# Shaping a minibinder for Transgelin-3

The target is Transgelin-3 from Cnidaria, possibly a single domain of the protein. Its site is a patch of helices and adjoining loops, approached here by a three-helix, 69-residue minibinder.

Target sequence: MSRPKGFGLTSELENKKRVAYDCELAKKACEWMNEVCKTATPEYCVDFAGDYSWEGTHQKLKDGKLLIAAANIVAPDKKKKIQTLNSPFKLMENIGNFLAIADGIGVSSTDLFQTASLYDGTDLKDVINGMDAFARKTIKMSVPGIPTYAGPVEADKNVREFTEEQLKAGKDVVGM

Starting binder: MYRFRNEEDKYNELRKFYEIYERYRKSGNKEDLELLYDAMEFLERLFKANGRYDEFYEVYEEFLREVRR

Folding the sequences together gives this model.
């Protein structure tokens, strides 16, 4: 088994990924994971403190506990033990078990990431994309009690068919 | 099961093992040895899932030879 390759090209690829990192997508995916865990396993919810940067998500997600906890709720028939010891490879096991559950519910391998990408923080862009793909897969599953991913904006925007006047109304889907 | 997309993914997953392995070879630190056993469990599952168990076995045998010294 040869040792890891040298740097240089890897550093250039990492820089491109950091530029492409989407904080808004990260916020969306992380908040959804928290909502999945909020009722059943609130002890695994994570306070991101409003920091959804590459570094913020790396530090808060790297132990894999939020990811595997949410996955266990989504697919209880595939549930895995959550490792709690602060040993690197035990925590990487949490991440690997999340990836295995994601694969098992049908998330494409091209949308998933490697455990080192999260644990070592080398590709949080792939991590966030994988979380997004996992969450989107659950929409089609219609799992009871799981929050809708990317849920609709609060109804206040829905109330206004504004152009107009007073009336309204009749054209809204089912008028009242 | 998740898969390596290329050889760089494989090397990235091995990097932490080899960092700790080289530290253990220099120091004999028992905490590092425990981490390396955890690594063997993790890497076995990872390489088996990728259909590359023979590559894991080579790492495992190298590790065992070092532990037995």
């Amino acid at each position: 088994m040869s040792r890891p390759k040298g740097f240089g090209l890897t550093s250039e690829l990492e820089n491109k990924k950091r530029v492409a990192y989407d904080c808004e997508l990260a916020k969306k995916a992380c908040e959804w994971m928290n909502e999945v865990c909020k009722t059943a396993t609130p002890e695994y919810c994570v306070d991101f403190a409003g920091d959804y940067s590459w570094e913020g998500t790396h530090q808060k997600l790297k132990d894999g506990k939020l990811l595997i906890a949410a996955a266990n709720i989504v697919a209880p028939d595939k549930k895995k033990k959550i490792q709690t010891l602060n040993s690197p490879f035990k925590l990487m096991e949490n991440i690997g078990n999340f990836l295995a559950i994601a694969d098992g519910i049908g998330v494409s391998s091209t949308d998933l990431f490697q455990t080192a990408s999260l644990y070592d923080g080398t590709d949080l862009k792939d991590v966030i994309n994988g979380m997004d793909a996992f969450a989107r897969k659950t929409i089609k599953m219609s799992v009871p009690g799981i929050p809708t991913y990317a849920g609709p904006v609060e109804a206040d925007k829905n109330v206004r068919e504004f152009t107009e006047e007073q009336l309204k109304a009749g054209k809204d889907v089912v008028g009242m | 099961m998740y898969r390596f997309r290329n050889e760089e993914d494989k090397y990235n997953e091995l990097r932490k093992f080899y960092e700790i392995y080289e530290r253990y070879r220099k120091s004999g630190n028992k905490e590092d040895l425990e981490l390396l056993y955890d690594a063997m469990e993790f890497l076995e599952r990872l390489f088996k899932a990728n259909g590359r168990y023979d590559e894991f076995y080579e790492v495992y045998e190298e590790f065992l030879r070092e532990v037995r010294r």

Structures and binding outcomes alike are computed, with nothing measured. Every replacement is in the binder, and each variant is built from and compared with the running best, initially the starting design.

## Around target Q114 and T115

Would E to R at position 13, with D to N at position 38, help or hurt the interaction? It is predicted to hurt badly. In helix 1, E13 packs against target Q114 and T115 and hydrogen-bonds to T115. In helix 2, D38 hydrogen-bonds to target S87 and touches F89. The variant has no reliable placement, so whether the charge reversal or the neutral amide is responsible remains open.

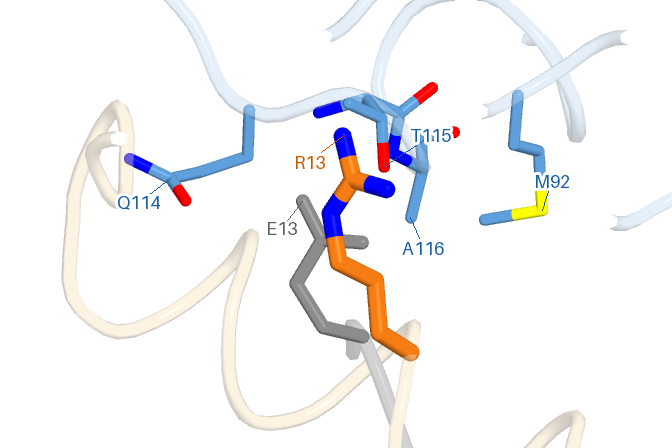
E to R at position 13 near target Q114 and T115, overlaid on the earlier pose, with the old side chain gray, the new orange and target residues blue. The close-ups each come from a single predicted structure, whose polar contacts are dashed; only those that persist from model to model count as bonds in the text.

What's the verdict on E to L at position 8 and D to S at position 9? Unfavourable, with much weaker predicted binding. Both lie in helix 1, where E8 has no lasting contact and D9 rests against target Q114. Serine may be too short to keep that contact, but the model finds no dependable pose to check.

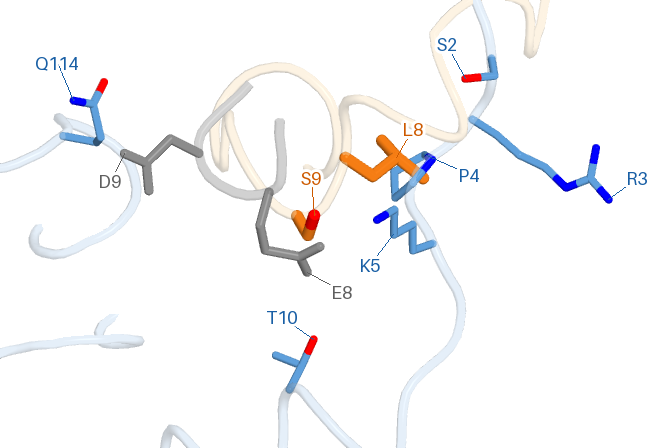
E to L at position 8 and D to S at position 9, overlaid on the earlier pose near target P4 and Q114.

## The helices facing target F89

Would N to D at position 12 and A to G at position 39 be expected to weaken binding? No, far better binding is predicted, and this becomes the running best. Position 12, in helix 1, only grazes target A116 either way. In helix 2, A39 packs against target F89, whereas glycine hardly reaches it, and binder F17 now meets that ring. Removing a methyl group may let F89 settle between the helices, although neither replacement is tested alone.

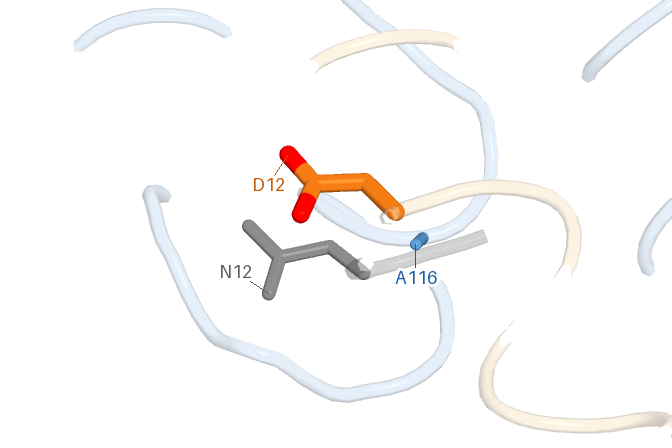
N to D at position 12, beside target A116.

Do L to I at position 14 and I to L at position 20, both in helix 1, improve or worsen binding? They worsen it greatly in the prediction. L20 touches target F89 just as isoleucine does, and I14 gains a contact with target M1. Elsewhere, binder L35 reaches target S87, while binder R5 loses a hydrogen bond to the backbone of target L112. These small differences hardly explain so large a drop.

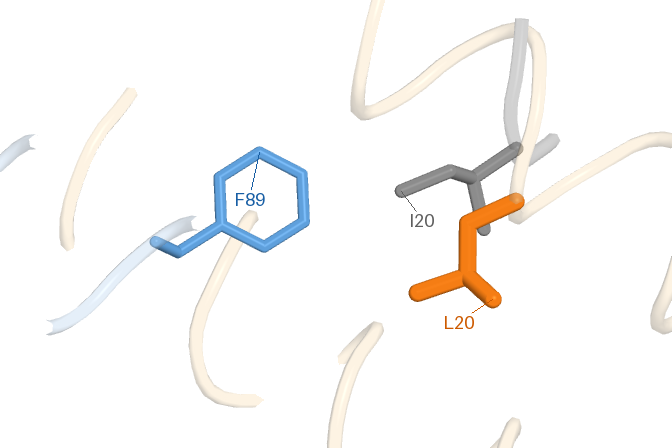
I to L at position 20, beside target F89.

Is binding compromised by E to F at position 13, K to I at position 16 and F to Y at position 42? No, it is predicted to strengthen, making this the running best. F13 gives up glutamate's hydrogen bonds and packs against target M92 and T115. I16 loses lysine's salt bridge to target D120 but still contacts it, along with F89, M92 and Y119. Binder R15 now supplies the bridge. Y42 keeps target F89 and E93 but leaves M92 and T115. Covering an oily patch with nonpolar side chains plausibly outweighs the lost hydrogen bonds, though the three replacements share the credit.

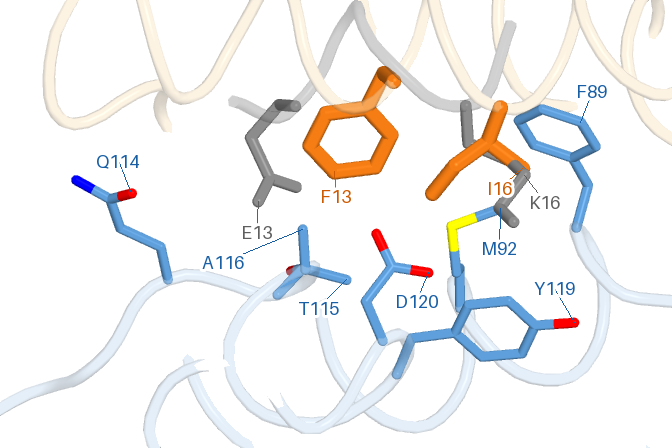
E to F at position 13 and K to I at position 16, with target F89, M92, T115, Y119 and D120.

## Helix surfaces and the edges of the site

Would K to E at position 30, in helix 2, and E to A at position 58, in helix 3, help or hurt? Neither, really, according to the model. Neither position holds a target contact before or after, which probably explains why changing their charges matters so little. The running best stays.

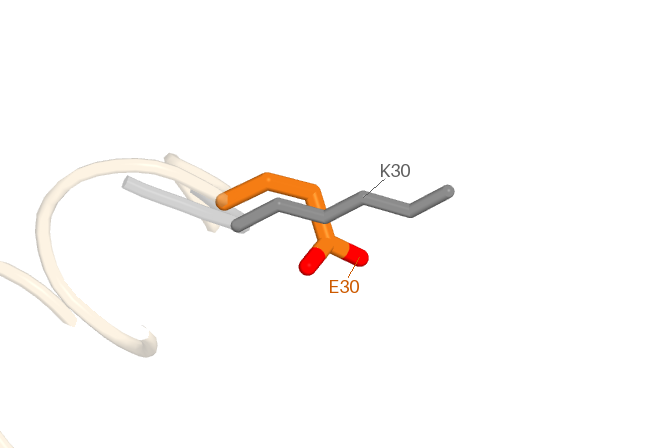
K to E at position 30, with no target residue close enough to draw.

What's the verdict on L to I at position 14 and E to Q at position 62, in helix 3? Neutral, with predicted binding about unchanged. Neither the old nor the new side chains engage the target steadily. Isoleucine at 14 thus appears tolerable here, although the variant is not kept.

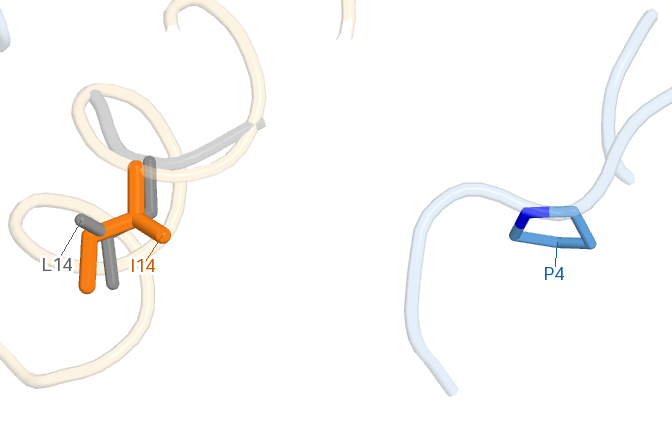
L to I at position 14, with target P4.

Would R to M at position 15 and D to E at position 38 be expected to weaken binding? Yes, weaker binding is predicted. Uncharged methionine touches target M1 but cannot replace arginine's salt bridge to target D120. E38 preserves the hydrogen bond to target S87. The lost bridge is the likelier cause, though the longer acid may contribute.

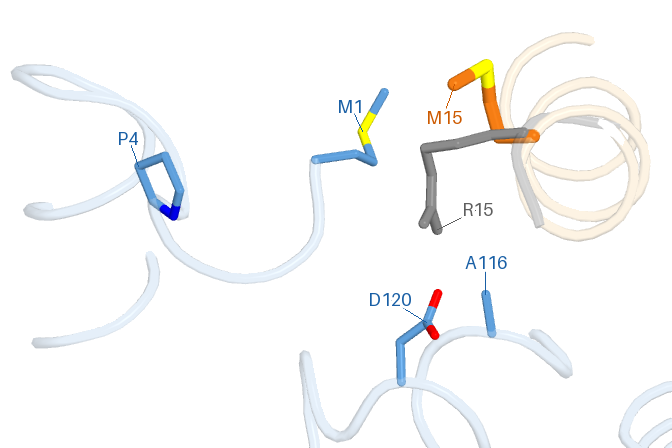
R to M at position 15, with target M1 and D120.

Do I to L at position 20, L to D at position 35 and M to L at position 40 improve or worsen binding? They worsen it sharply in the model. L20 retains target P88 and F89, and position 40 has no steady contact either way. In helix 2, D35 hydrogen-bonds to target S87 but abandons leucine's packing on P88, while binder D38 loses its own bond to S87. A charged group probably covers the nonpolar proline ring poorly, and a new salt bridge from binder R5 to target D126 does not rescue the variant.

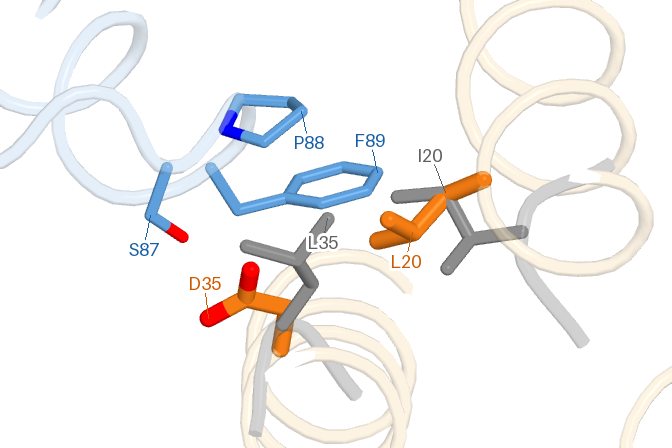
I to L at position 20 and L to D at position 35, with target S87, P88 and F89.

## Facing target M92 and E93

Is binding compromised by F to Y at position 13, D to E at position 38 and G to M at position 39? Yes, it is predicted to weaken. Y13 keeps target M92, reaches F89 and hydrogen-bonds to T115. E38 holds target S87 and adds K90. M39 packs against target P88 and F89, while binder I20 loses F89. Methionine may crowd the space glycine leaves open, so added contacts need not mean a better fit.

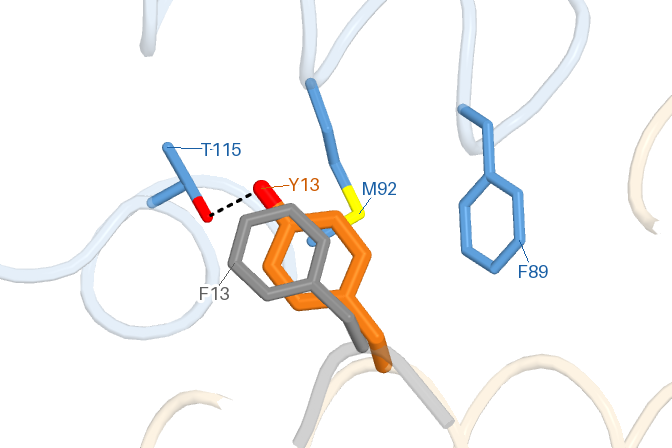
F to Y at position 13, with target F89, M92 and T115.

Would F to V at position 13 and Y to I at position 42 help or hurt? They are expected to hurt severely. F13 covers target M92 and T115, and Y42 covers target F89 and E93. With both rings gone, no trustworthy pose emerges. The smaller, branched side chains are hydrophobic but may lack the reach to cover this surface.

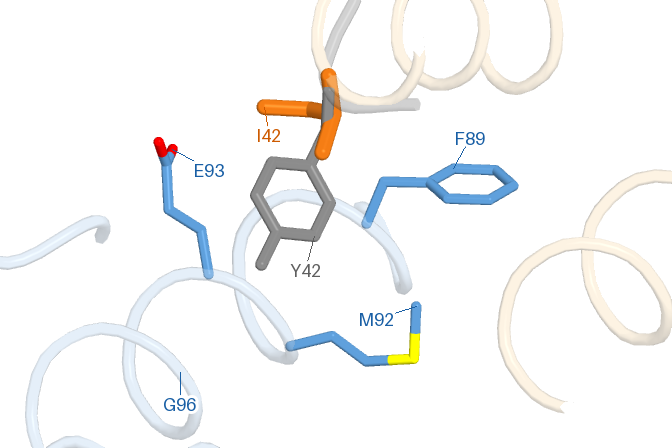
Y to I at position 42, with target F89, M92 and E93.

What's the verdict on D to Q at position 12 and Y to H at position 42? Unfavourable, with far weaker computed binding. Q12 adds target M92 to its A116 contact. H42 keeps target F89 and E93, adds K90 and hydrogen-bonds to E93. However, the pose shifts, separating binder F13 from target T115, binder D9 from Q114 and binder Y2 from L99. The local gains seem to cost the wider fit.

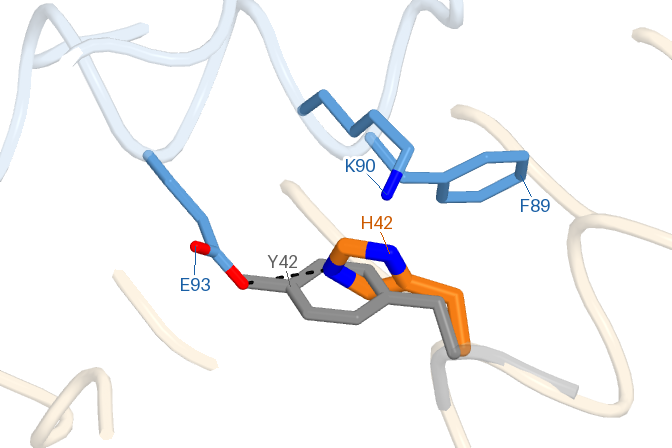
Y to H at position 42, with target F89, K90 and E93 and the old binder overlaid on the new pose.

Would R to K at position 15, G to A at position 39 and Y to F at position 42 be expected to weaken binding? Yes, much weaker binding is predicted. K15 keeps the bridge to target D120, A39 presses on target F89, and F42 exchanges target E93 for M92. The binder shifts, and its D12 leaves target A116. Both A39 and F42 occur in the starting design, so their effect may depend on neighbours such as F13.

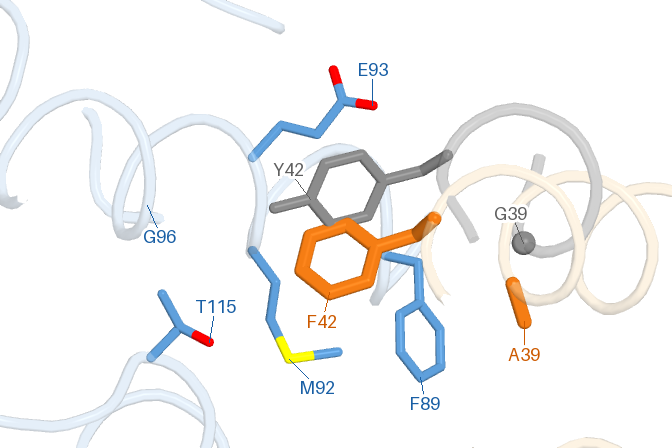
G to A at position 39 and Y to F at position 42, with target F89, M92 and E93.

## Along helix 1 and its neighbours

Do I to L at position 20, R to K at position 25 and L to M at position 43 improve or worsen binding? Neither, as the prediction looks neutral, and the running best stands. L20 keeps target P88 and F89, M43 in helix 2 keeps F89, and position 25 makes no steady contact. Leucine at 20 therefore seems acceptable here, pointing suspicion for the earlier drop toward D35 or L40.

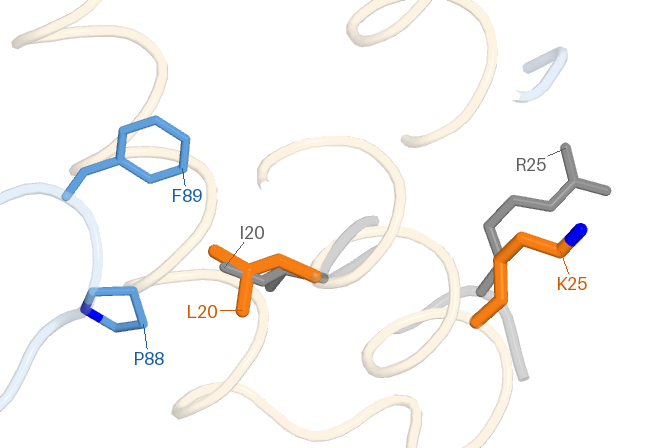
I to L at position 20 and R to K at position 25, with target P88 and F89.

Is binding compromised by E to S at position 8 and Y to H at position 11? No, predicted binding is intact but no better, so the variant is set aside. Y11 touches target P4 in the starting design, but neither position has a persistent contact now, before or after replacement, which probably explains the tolerance.

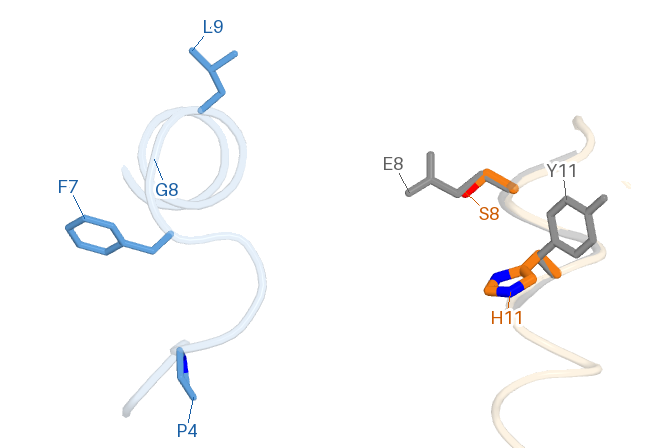
E to S at position 8 and Y to H at position 11, with target P4 and F7.

Would N to M at position 6 and R to S at position 15 help or hurt? They are predicted to hurt greatly. N6, in the loop before helix 1, only brushes target Q114, while R15 pairs with target D120. Short, uncharged serine cannot form that salt bridge, a plausible cause, but without a credible pose methionine's role remains unknown.

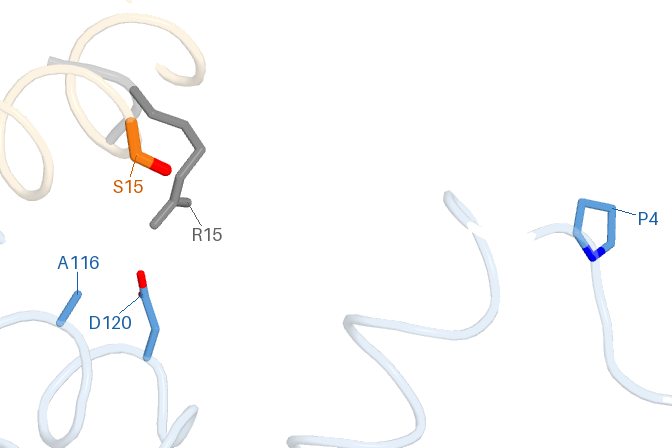
R to S at position 15, with target A116 and D120.

## What the site asks of a binder

The best design, predicted to bind far better than the start, carries N to D at position 12, E to F at position 13, K to I at position 16, A to G at position 39 and F to Y at position 42.

Final binder: MYRFRNEEDKYDFLRIFYEIYERYRKSGNKEDLELLYDGMEYLERLFKANGRYDEFYEVYEEFLREVRR

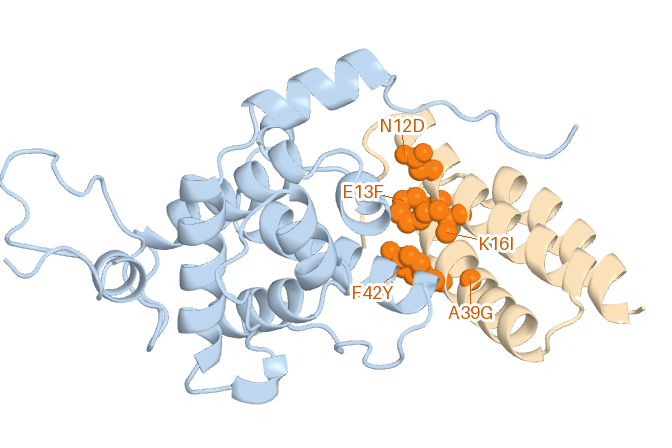
The final complex, with the target pale blue, the binder pale orange and side chains that differ from the start as orange spheres.

The predictions favor a nonpolar cover over target P88, F89 and M92. Binder F13 and Y42 supply broad rings, while I16, F17, I20, L35 and L43 pack alongside, with glycine at 39 apparently leaving room. Similar hydrophobic side chains seem acceptable at 20 and 43.

Around this centre, the favored design pairs binder R15 with target D120, binder R45 with target E93 and binder D38 with target S87. Binder D12 rests on target A116, binder R5 and D9 on Q114, and binder Y2 on G96 and L99.

Because replacements come in groups, the warnings are inferences. The predictions disfavor shrinking the rings at 13 and 42, enlarging position 39, putting charge at 35 and removing the positive charge at 15.